The starting design is a 119-residue nanobody (VHH) that sits against a mostly loop-built surface of its target, a DUF4274 domain-containing protein from Gammaproteobacteria. All structures and binding effects here are computed, not measured.

Target sequence: MATDTEILADTPSDDLRQLALTYNWDDGFSFPTRIADHPNCDLAVALELFWLANSDAVYLGDSHKTSYNTFSQTLANRILNNHYSIGSGSFELPLTKVQVYNFRQRGLPDIFPTNINGVQA

Starting nanobody: QVKLQESGGGLVQPGESLTLSCAVSVRLSSVYAVGWYRQAPGKQREMVASIYSNGKEHYLDSVKGRFTVSRDNTKNTVKLQMNSLKPEDTAIYYCNAYIIEDGTATNYWGQGTQVTVSS

A model of the two together, with the target as the first chain:
């Protein structure tokens, strides 16, 4: 409910990431969409959003885990088309190596199960 | 292992041009992104221009229209054409390769080359 007041035009990528990590996803996709559309949303933040939203299940058509949603589809397409720049942010996969292997065998593109080391100033 | 070597820096007058070149020791066709960053004294390193595996180019807003990044996959070289140089372009310029290996995307850097635009 107070999440809309915490995103400013100059909100840094690290703050966007923390907002995504603390967001209650039962509240829908409106706030995550503001993050994904933000000019400081870099590849690391985009990948964080992808996994937090269970976008892997949407991409792979696994309706048992997640209902189809346009947020995940749009986010996946943006990531695949290099919409998001490499910034300073890092992203650590919430997956084991076995889980990563299984995703690759199911046809998940390699960029999604990738740890991101950003560019540090 | 992964090695990047910049060349082409120097001292120029405002309005002049320079071409930076970077030799990369791995196949450019296999890297996720390659490009140029710069760091001016007392400032943080910033992206100047990058070219992604699909050919998409990203530029720092203040250099758009003046700088052009390009790659030659046959020669494994990345170039930065810098036109209409301004004193605020004075910095050390670093070649960067962003490589995905075993599920991790990592930055690799050259040693840098100095560009100085005298006022």
């Amino acid at each position: 409910m107070a999440t809309d007041t915490e995103i400013l035009a100059d909100t840094p990528s690290d703050d966007l990431r923390q907002l995504a990590l603390t967001y209650n996803w039962d509240d829908g996709f409106s706030f995550p969409t503001r993050i994904a559309d933000h000019p400081n949303c870099d590849l690391a933040v985009a990948l964080e959003l992808f996994w937090l939203a269970n976008s892997d299940a949407v991409y792979l058509g696994d309706s048992h885990k997640t209902s189809y949603n346009t947020f995940s589809q749009t986010l996946a397409n943006r990531i695949l088309n290099n919409h998001y720049s490499i910034g300073s942010g890092s992203f650590e996969l919430p997956l084991t190596k076995v889980q990563v292997y299984n995703f690759r065998q199911r046809g998940l593109p390699d960029i999604f199960p990738t740890n991101i080391n950003g560019v540090q100033a | 292992q992964v090695k990047l070597q910049e060349s082409g820096g120097g001292l120029v007058q405002p309005g002049e041009s320079l071409t930076l070149s970077c030799a990369v020791s791995v196949r450019l066709s296999s890297v996720y992104a390659v490009g140029w960053y710069r760091q001016a004294p007392g400032k943080q390193r910033e992206m100047v221009a990058s070219i992604y595996s699909n050919g998409k180019e990203h530029y720092l807003d203040s250099v758009k229209g003046r700088f052009t990044v390009s790659r030659d996959n046959t020669k494994n070289t990345v170039k930065l054409q810098m036109n209409s140089l301004k004193p605020e372009d004075t910095a050390i310029y670093y070649c960067n390769a962003y490589i995905i290996e075993d599920g991790t995307a990592t930055n690799y850097w050259g040693q840098g080359t100095q560009v100085t635009v005298s006022s």

Numbering runs sequentially along each chain and follows no antibody scheme. The binder's first two binding loops, CDR1 and CDR2, gather around target Asn82, Ser85 and Ile86. Its third loop, CDR3, lies along target Thr114 to Gly118, pairing backbone to backbone with Asn115 and Asn117, while framework Tyr37 and Trp109 rest on target Val119. Each step changes the best binder so far, called the reference, and is compared with it.

Q: Is tighter or looser binding predicted after changing lysine 56 to serine?

A: Looser. In CDR2, Lys56 leans on target Asn82, and serine may be too small to do the same. The variant has no reliably modelled pose, so that remains a guess. The starting design stays the reference.

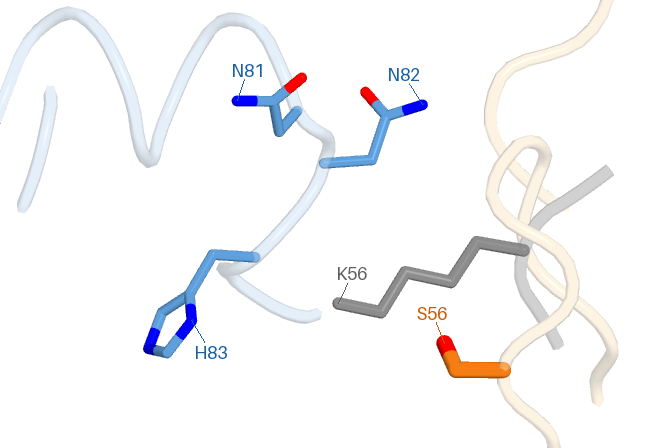
Lysine 56 to serine, with the old side chain in gray, the new one in orange, and target Asn81, Asn82 and His83 in blue. Here and below, any dashes link polar atoms that lie close in one sampled model; the discussion ignores those that don't recur across predictions.

Q: May I ask whether predicted binding goes down after changing asparagine 107 to tyrosine?

A: Yes, sharply. Asn107 in CDR3 hydrogen-bonds to the backbone of target Asn117 and Gly118. Tyrosine may be too long for this spot, though the variant cannot be placed with confidence. The change is dropped.

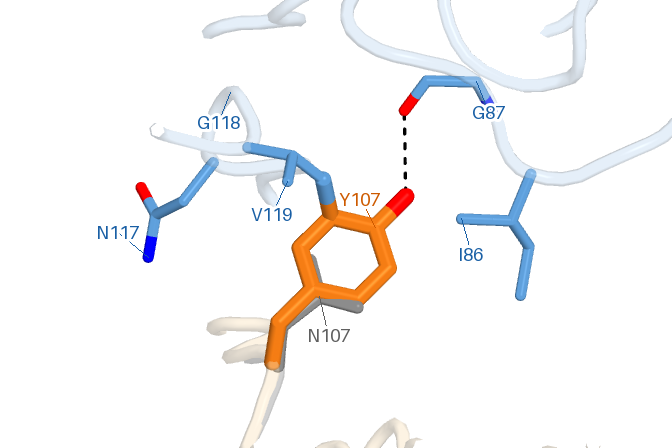
Asparagine 107 to tyrosine, near target Asn117, Gly118 and Val119.

Q: Does changing isoleucine 100 to glutamine gain or lose modelled affinity?

A: It loses a great deal. Ile100 in CDR3 rests against target Thr114, a contact that probably suits a branched, nonpolar side chain better than a flexible amide. No dependable pose is available to check this, and isoleucine stays.

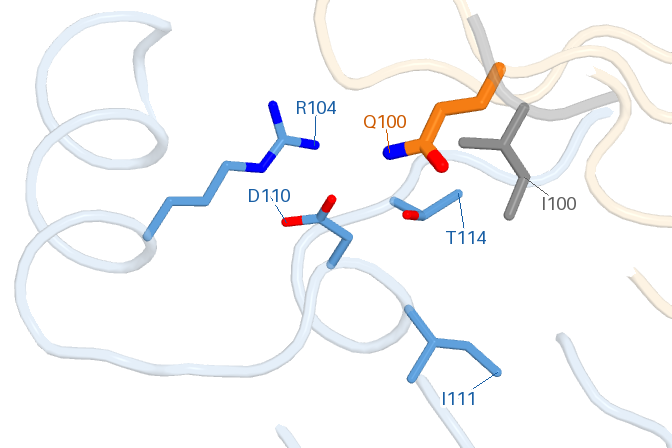
Isoleucine 100 to glutamine, near target Arg104, Asp110, Ile111 and Thr114.

Q: What would you expect threonine 106 to asparagine to do to binding, if anything?

A: It is predicted to strengthen it greatly. Thr106 in CDR3 only grazes target Asn117, whereas Asn106 hydrogen-bonds to it. The amide reaches farther than threonine's hydroxyl, which plausibly closes the gap. This variant becomes the reference.

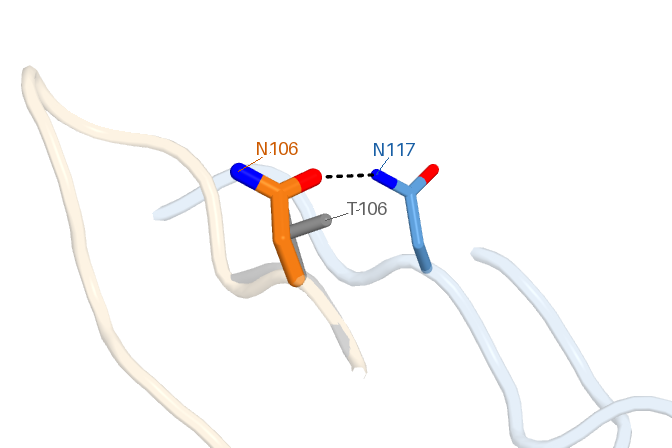
Threonine 106 to asparagine, beside target Asn117.

Q: Is computed binding increased, decreased or unchanged by asparagine 54 to tyrosine?

A: Decreased. Asn54 in CDR2 hydrogen-bonds to target Asn82 through its side chain, while tyrosine does so only through its backbone. Bonds from binder His58 to target Ser85 and from binder Asn107 to the target's Asn117 backbone also go, suggesting that the ring disturbs the wider fit. Asn54 is retained.

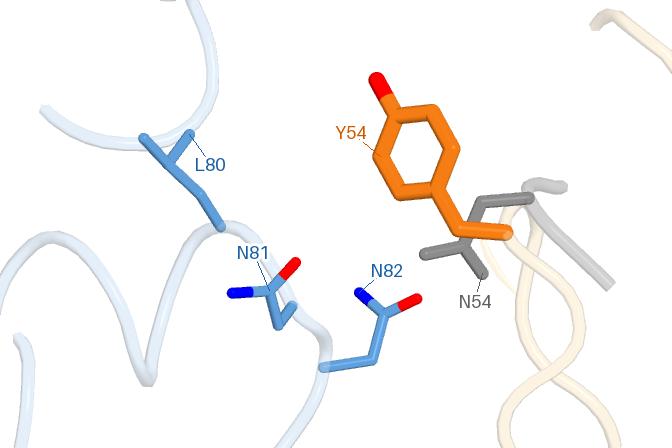
Asparagine 54 to tyrosine, near target Leu80, Asn81 and Asn82.

Q: Tighter or looser after changing both lysine 56 to valine and tyrosine 98 to phenylalanine?

A: Tighter, by prediction. Valine keeps lysine's contact with target Asn82. In CDR3, position 98 gives up its hydrogen bond to the target's Asn117 backbone but now touches target Leu43 and Ile116 as well as Ile86, a greasy patch that should suit a ring without a hydroxyl.

Elsewhere, binder Tyr37 gains a bond to the target's Ile86 backbone, binder Tyr32 leaves that residue, and binder Asn107 loses its bond to target Gly118. This step alone cannot divide the credit, and both changes enter the reference.

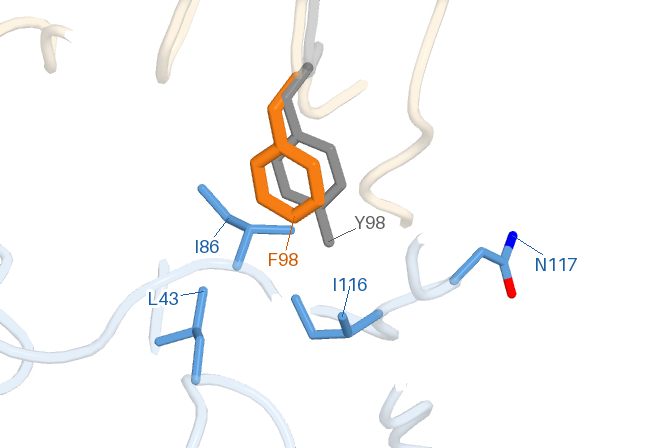
Tyrosine 98 to phenylalanine, among target Leu43, Ile86, Ile116 and Asn117.

Q: Does binding go down after changing asparagine 106 to tryptophan?

A: Yes, it is predicted to fall steeply. Tryptophan lies against target Asn117 but loses the hydrogen bond to it. New bonds from binder Tyr52 to the backbone of target Tyr84 and Ile86 do not compensate. With threonine also faring poorly, position 106 seems to need a well-placed polar group, and asparagine stays.

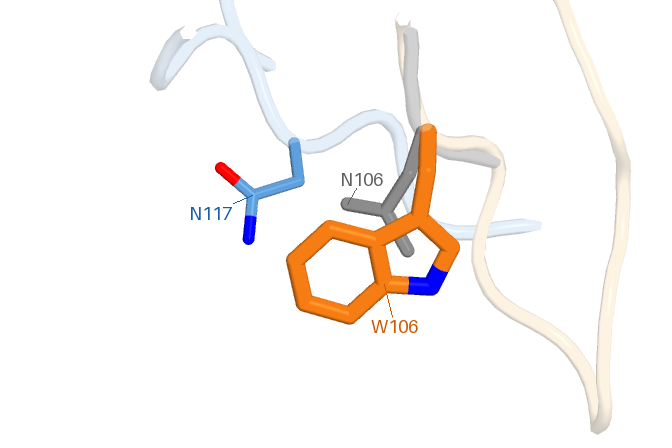
Asparagine 106 to tryptophan, beside target Asn117.

Q: Compared with the reference, does tyrosine 52 to methionine gain or lose affinity?

A: It loses predicted affinity. Either side chain at this CDR2 position touches target Asn82 and Ile86. Neighbouring binder residues gain some packing, but hydrogen bonds from binder His58 to target Ser85 and from binder Gly103 to the target's Asn115 side chain disappear. A rigid ring may brace the region better than a flexible chain. Tyr52 remains.

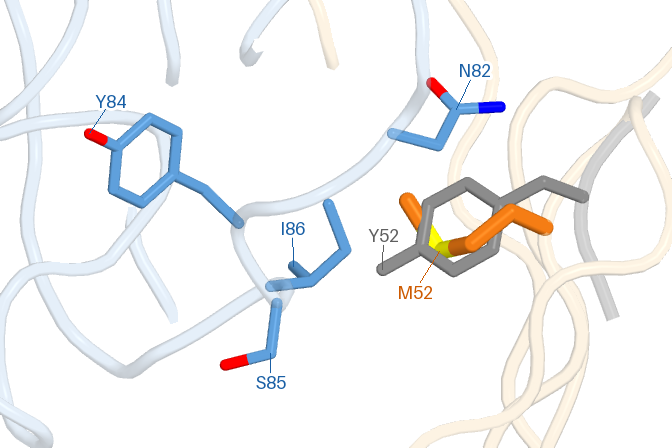
Tyrosine 52 to methionine, near target Asn82, Tyr84, Ser85 and Ile86.

Q: What would you expect from tyrosine 32 to tryptophan together with alanine 105 to serine?

A: Weaker binding is expected. In CDR1, Trp32 still touches target Ile111 but lacks tyrosine's hydrogen bond to target Asn82. In CDR3, Ser105 replaces alanine's backbone pairing with target Asn117 by other bonds to that residue. CDR2 gains contacts, but the losses include binder Asn106's bond to target Asn117 and binder Phe98's contact with target Leu43. Neither change can be blamed alone, and neither is kept.

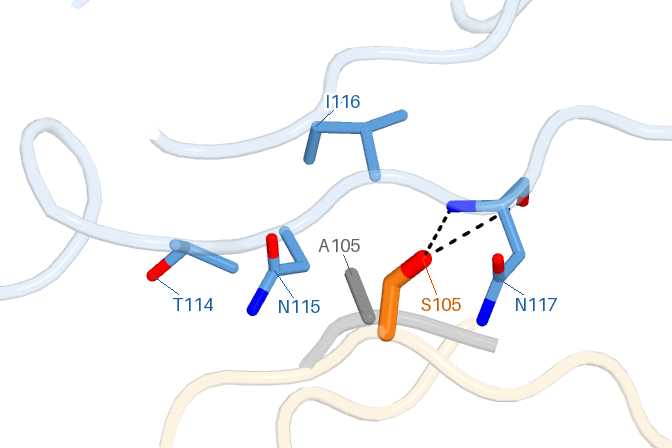
Alanine 105 to serine, along target Thr114, Asn115, Ile116 and Asn117.

Q: How would you classify binding after threonine 104 to leucine: increased, decreased or unchanged?

A: Decreased, in the model. Both residues at this CDR3 position rest on target Asn115. Binder Tyr37 loses touch with target Val119, while binder Tyr52 gains bonds to the target backbone. These mixed shifts do not clearly explain the result. Threonine stays.

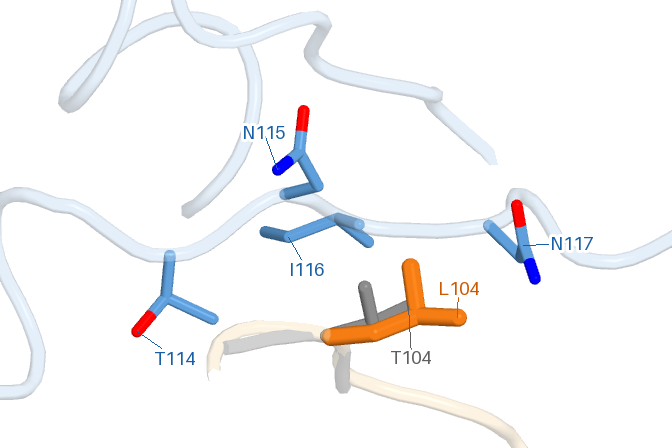
Threonine 104 to leucine, along target Thr114, Asn115, Ile116 and Asn117.

Q: Tighter or looser binding after tyrosine 32 to isoleucine?

A: Much looser, as computed. Tyr32 bridges the two main stretches of the site, hydrogen-bonding to target Asn82 and pressing on target Ile111. Isoleucine loses the bond and hardly reaches Ile111, so both length and hydroxyl probably matter. The reference stands.

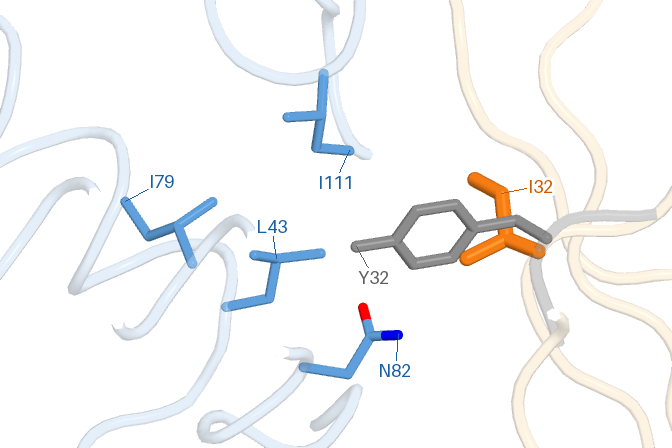
Tyrosine 32 to isoleucine, among target Leu43, Ile79, Asn82 and Ile111.

Q: After asparagine 107 to histidine, does binding go down?

A: No, it is predicted to go up instead. Histidine trades a hydrogen bond to the target's Asn117 backbone for packing against target Gly118 and Val119. Its compact ring may fit where the longer tyrosine does not.

Binder Ala33 also meets target Ile86, and binder Tyr37 settles against target Gly87, moving its hydrogen bond there from Ile86. Bonds from binder His58 to target Ser85 and from binder Gly103 to the target's Asn115 side chain are lost. His107 joins the reference.

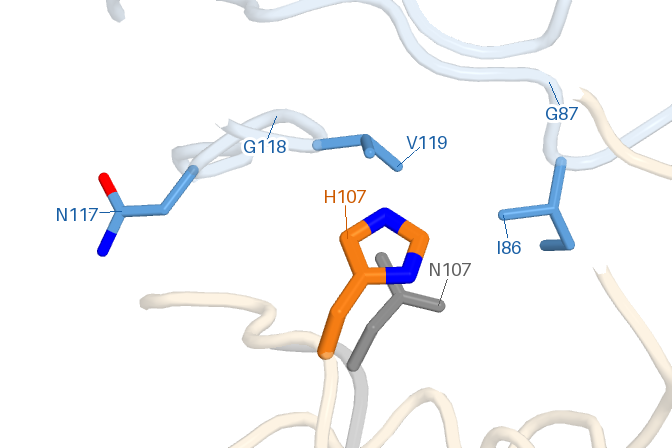
Asparagine 107 to histidine, near target Gly87, Asn117, Gly118 and Val119.

Q: Is affinity gained or lost with alanine 33 to methionine plus tyrosine 52 to leucine?

A: A large loss is predicted. Met33 in CDR1 touches target Ile86, as alanine already does. Leu52 keeps contact with target Asn82 but loses Ile86 and tyrosine's bond to the target's Tyr84 backbone. Binder Met47, His58 and Phe98 lose contacts too. Crowding at 33, the missing ring at 52, or both could be responsible. The pair is discarded.

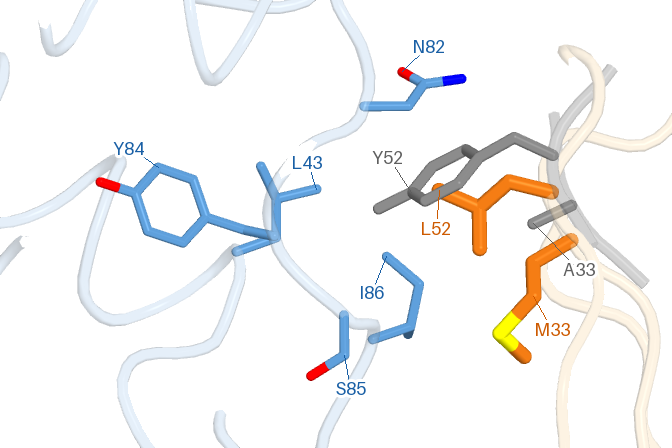
Tyrosine 52 to leucine and alanine 33 to methionine, near target Leu43, Asn82, Tyr84 and Ile86.

Q: What, if anything, should phenylalanine 98 to methionine do to binding?

A: It is expected to weaken it. Phe98 spans target Leu43, Ile86 and Ile116, while methionine reaches only Ile86, which suggests that the broad ring fills this patch better. Binder Ala33 and Tyr37 also lose their hold on target Ile86 and Gly87, respectively. New contacts with target Ser85 and Ala121 do not make up the difference, so Phe98 stays.

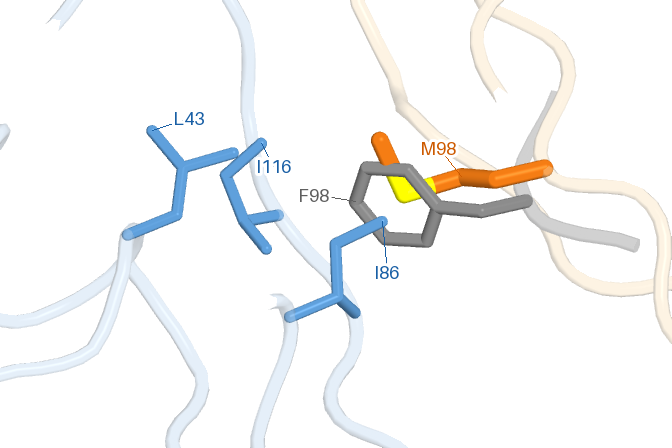
Phenylalanine 98 to methionine, among target Leu43, Ile86 and Ile116.

Q: Does valine 56 to lysine leave binding increased, decreased or unchanged?

A: Essentially unchanged, by prediction. Both side chains lean on target Asn82. Since restoring lysine makes so little difference, the earlier paired gain probably comes mainly from tyrosine 98 to phenylalanine. The reference keeps valine.

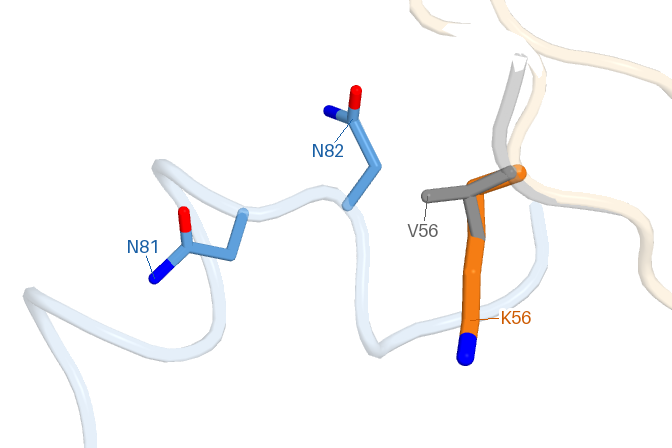
Valine 56 to lysine, beside target Asn81 and Asn82.

Q: Tighter or looser binding after changing alanine 105 to glutamine?

A: Much looser, by prediction. Ala105 pairs its backbone with target Asn115 and Asn117 and touches target Ile116. Glutamine adds contact with target Thr114 but loses the Asn117 pairing, and binder Tyr37, Met47 and Phe98 lose packing too. The longer side chain may pry CDR3 away. Alanine stays.

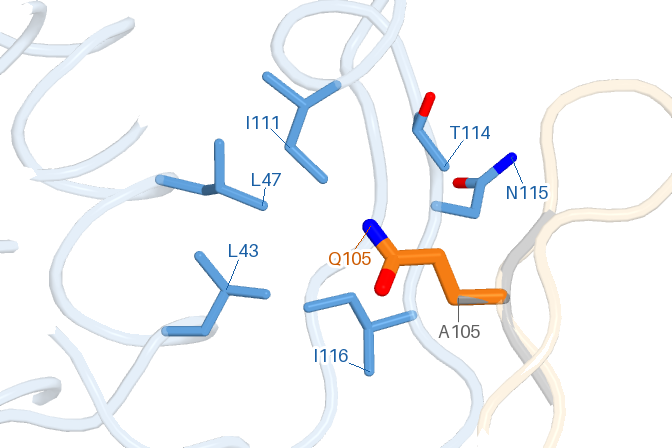
Alanine 105 to glutamine, among target Leu43, Thr114, Asn115 and Ile116.

Q: Does binding go down after changing valine 56 to glutamine?

A: No, it is predicted to stay about level. Glutamine rests on target Asn82, as valine does. Valine, lysine and glutamine fare alike while serine does worse, so having enough side chain to make contact seems to matter more than charge. The reference again keeps valine.

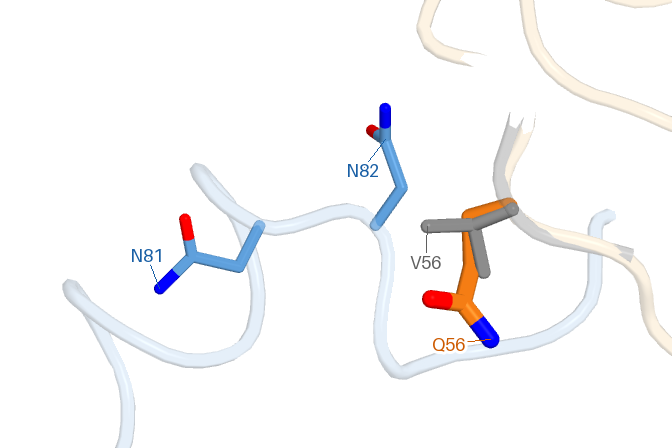
Valine 56 to glutamine, beside target Asn81 and Asn82.

The best design overall carries lysine 56 to valine, tyrosine 98 to phenylalanine, threonine 106 to asparagine and asparagine 107 to histidine. It is predicted to bind far better than the start, with a confidently modelled interface.

Final nanobody: QVKLQESGGGLVQPGESLTLSCAVSVRLSSVYAVGWYRQAPGKQREMVASIYSNGVEHYLDSVKGRFTVSRDNTKNTVKLQMNSLKPEDTAIYYCNAFIIEDGTANHYWGQGTQVTVSS

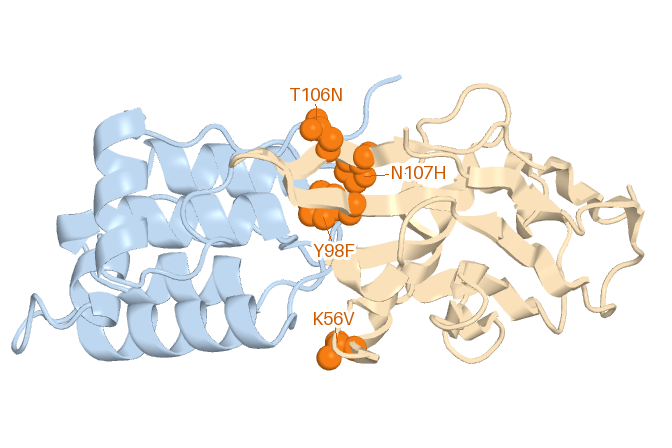
The final complex, with the target in pale blue, the binder in pale orange and the side chains that differ from the start as orange spheres.

The predictions favor a binder whose CDR3 lies close along target Thr114 to Val119, with isoleucine at 100, threonine at 104, a small alanine at 105, an amide at 106 to bond with target Asn117, and a compact histidine ring at 107. They favor phenylalanine at 98 for the nonpolar patch of target Leu43, Ile86 and Ile116. Around target Asn82, they favor keeping binder Tyr32, Tyr52 and Asn54, while position 56 accepts valine, lysine or glutamine. They weigh against serine at 56, bulkier residues at 54 and 104 to 106, tyrosine at 107, and replacing the rings at 32, 52 or 98 with aliphatic side chains.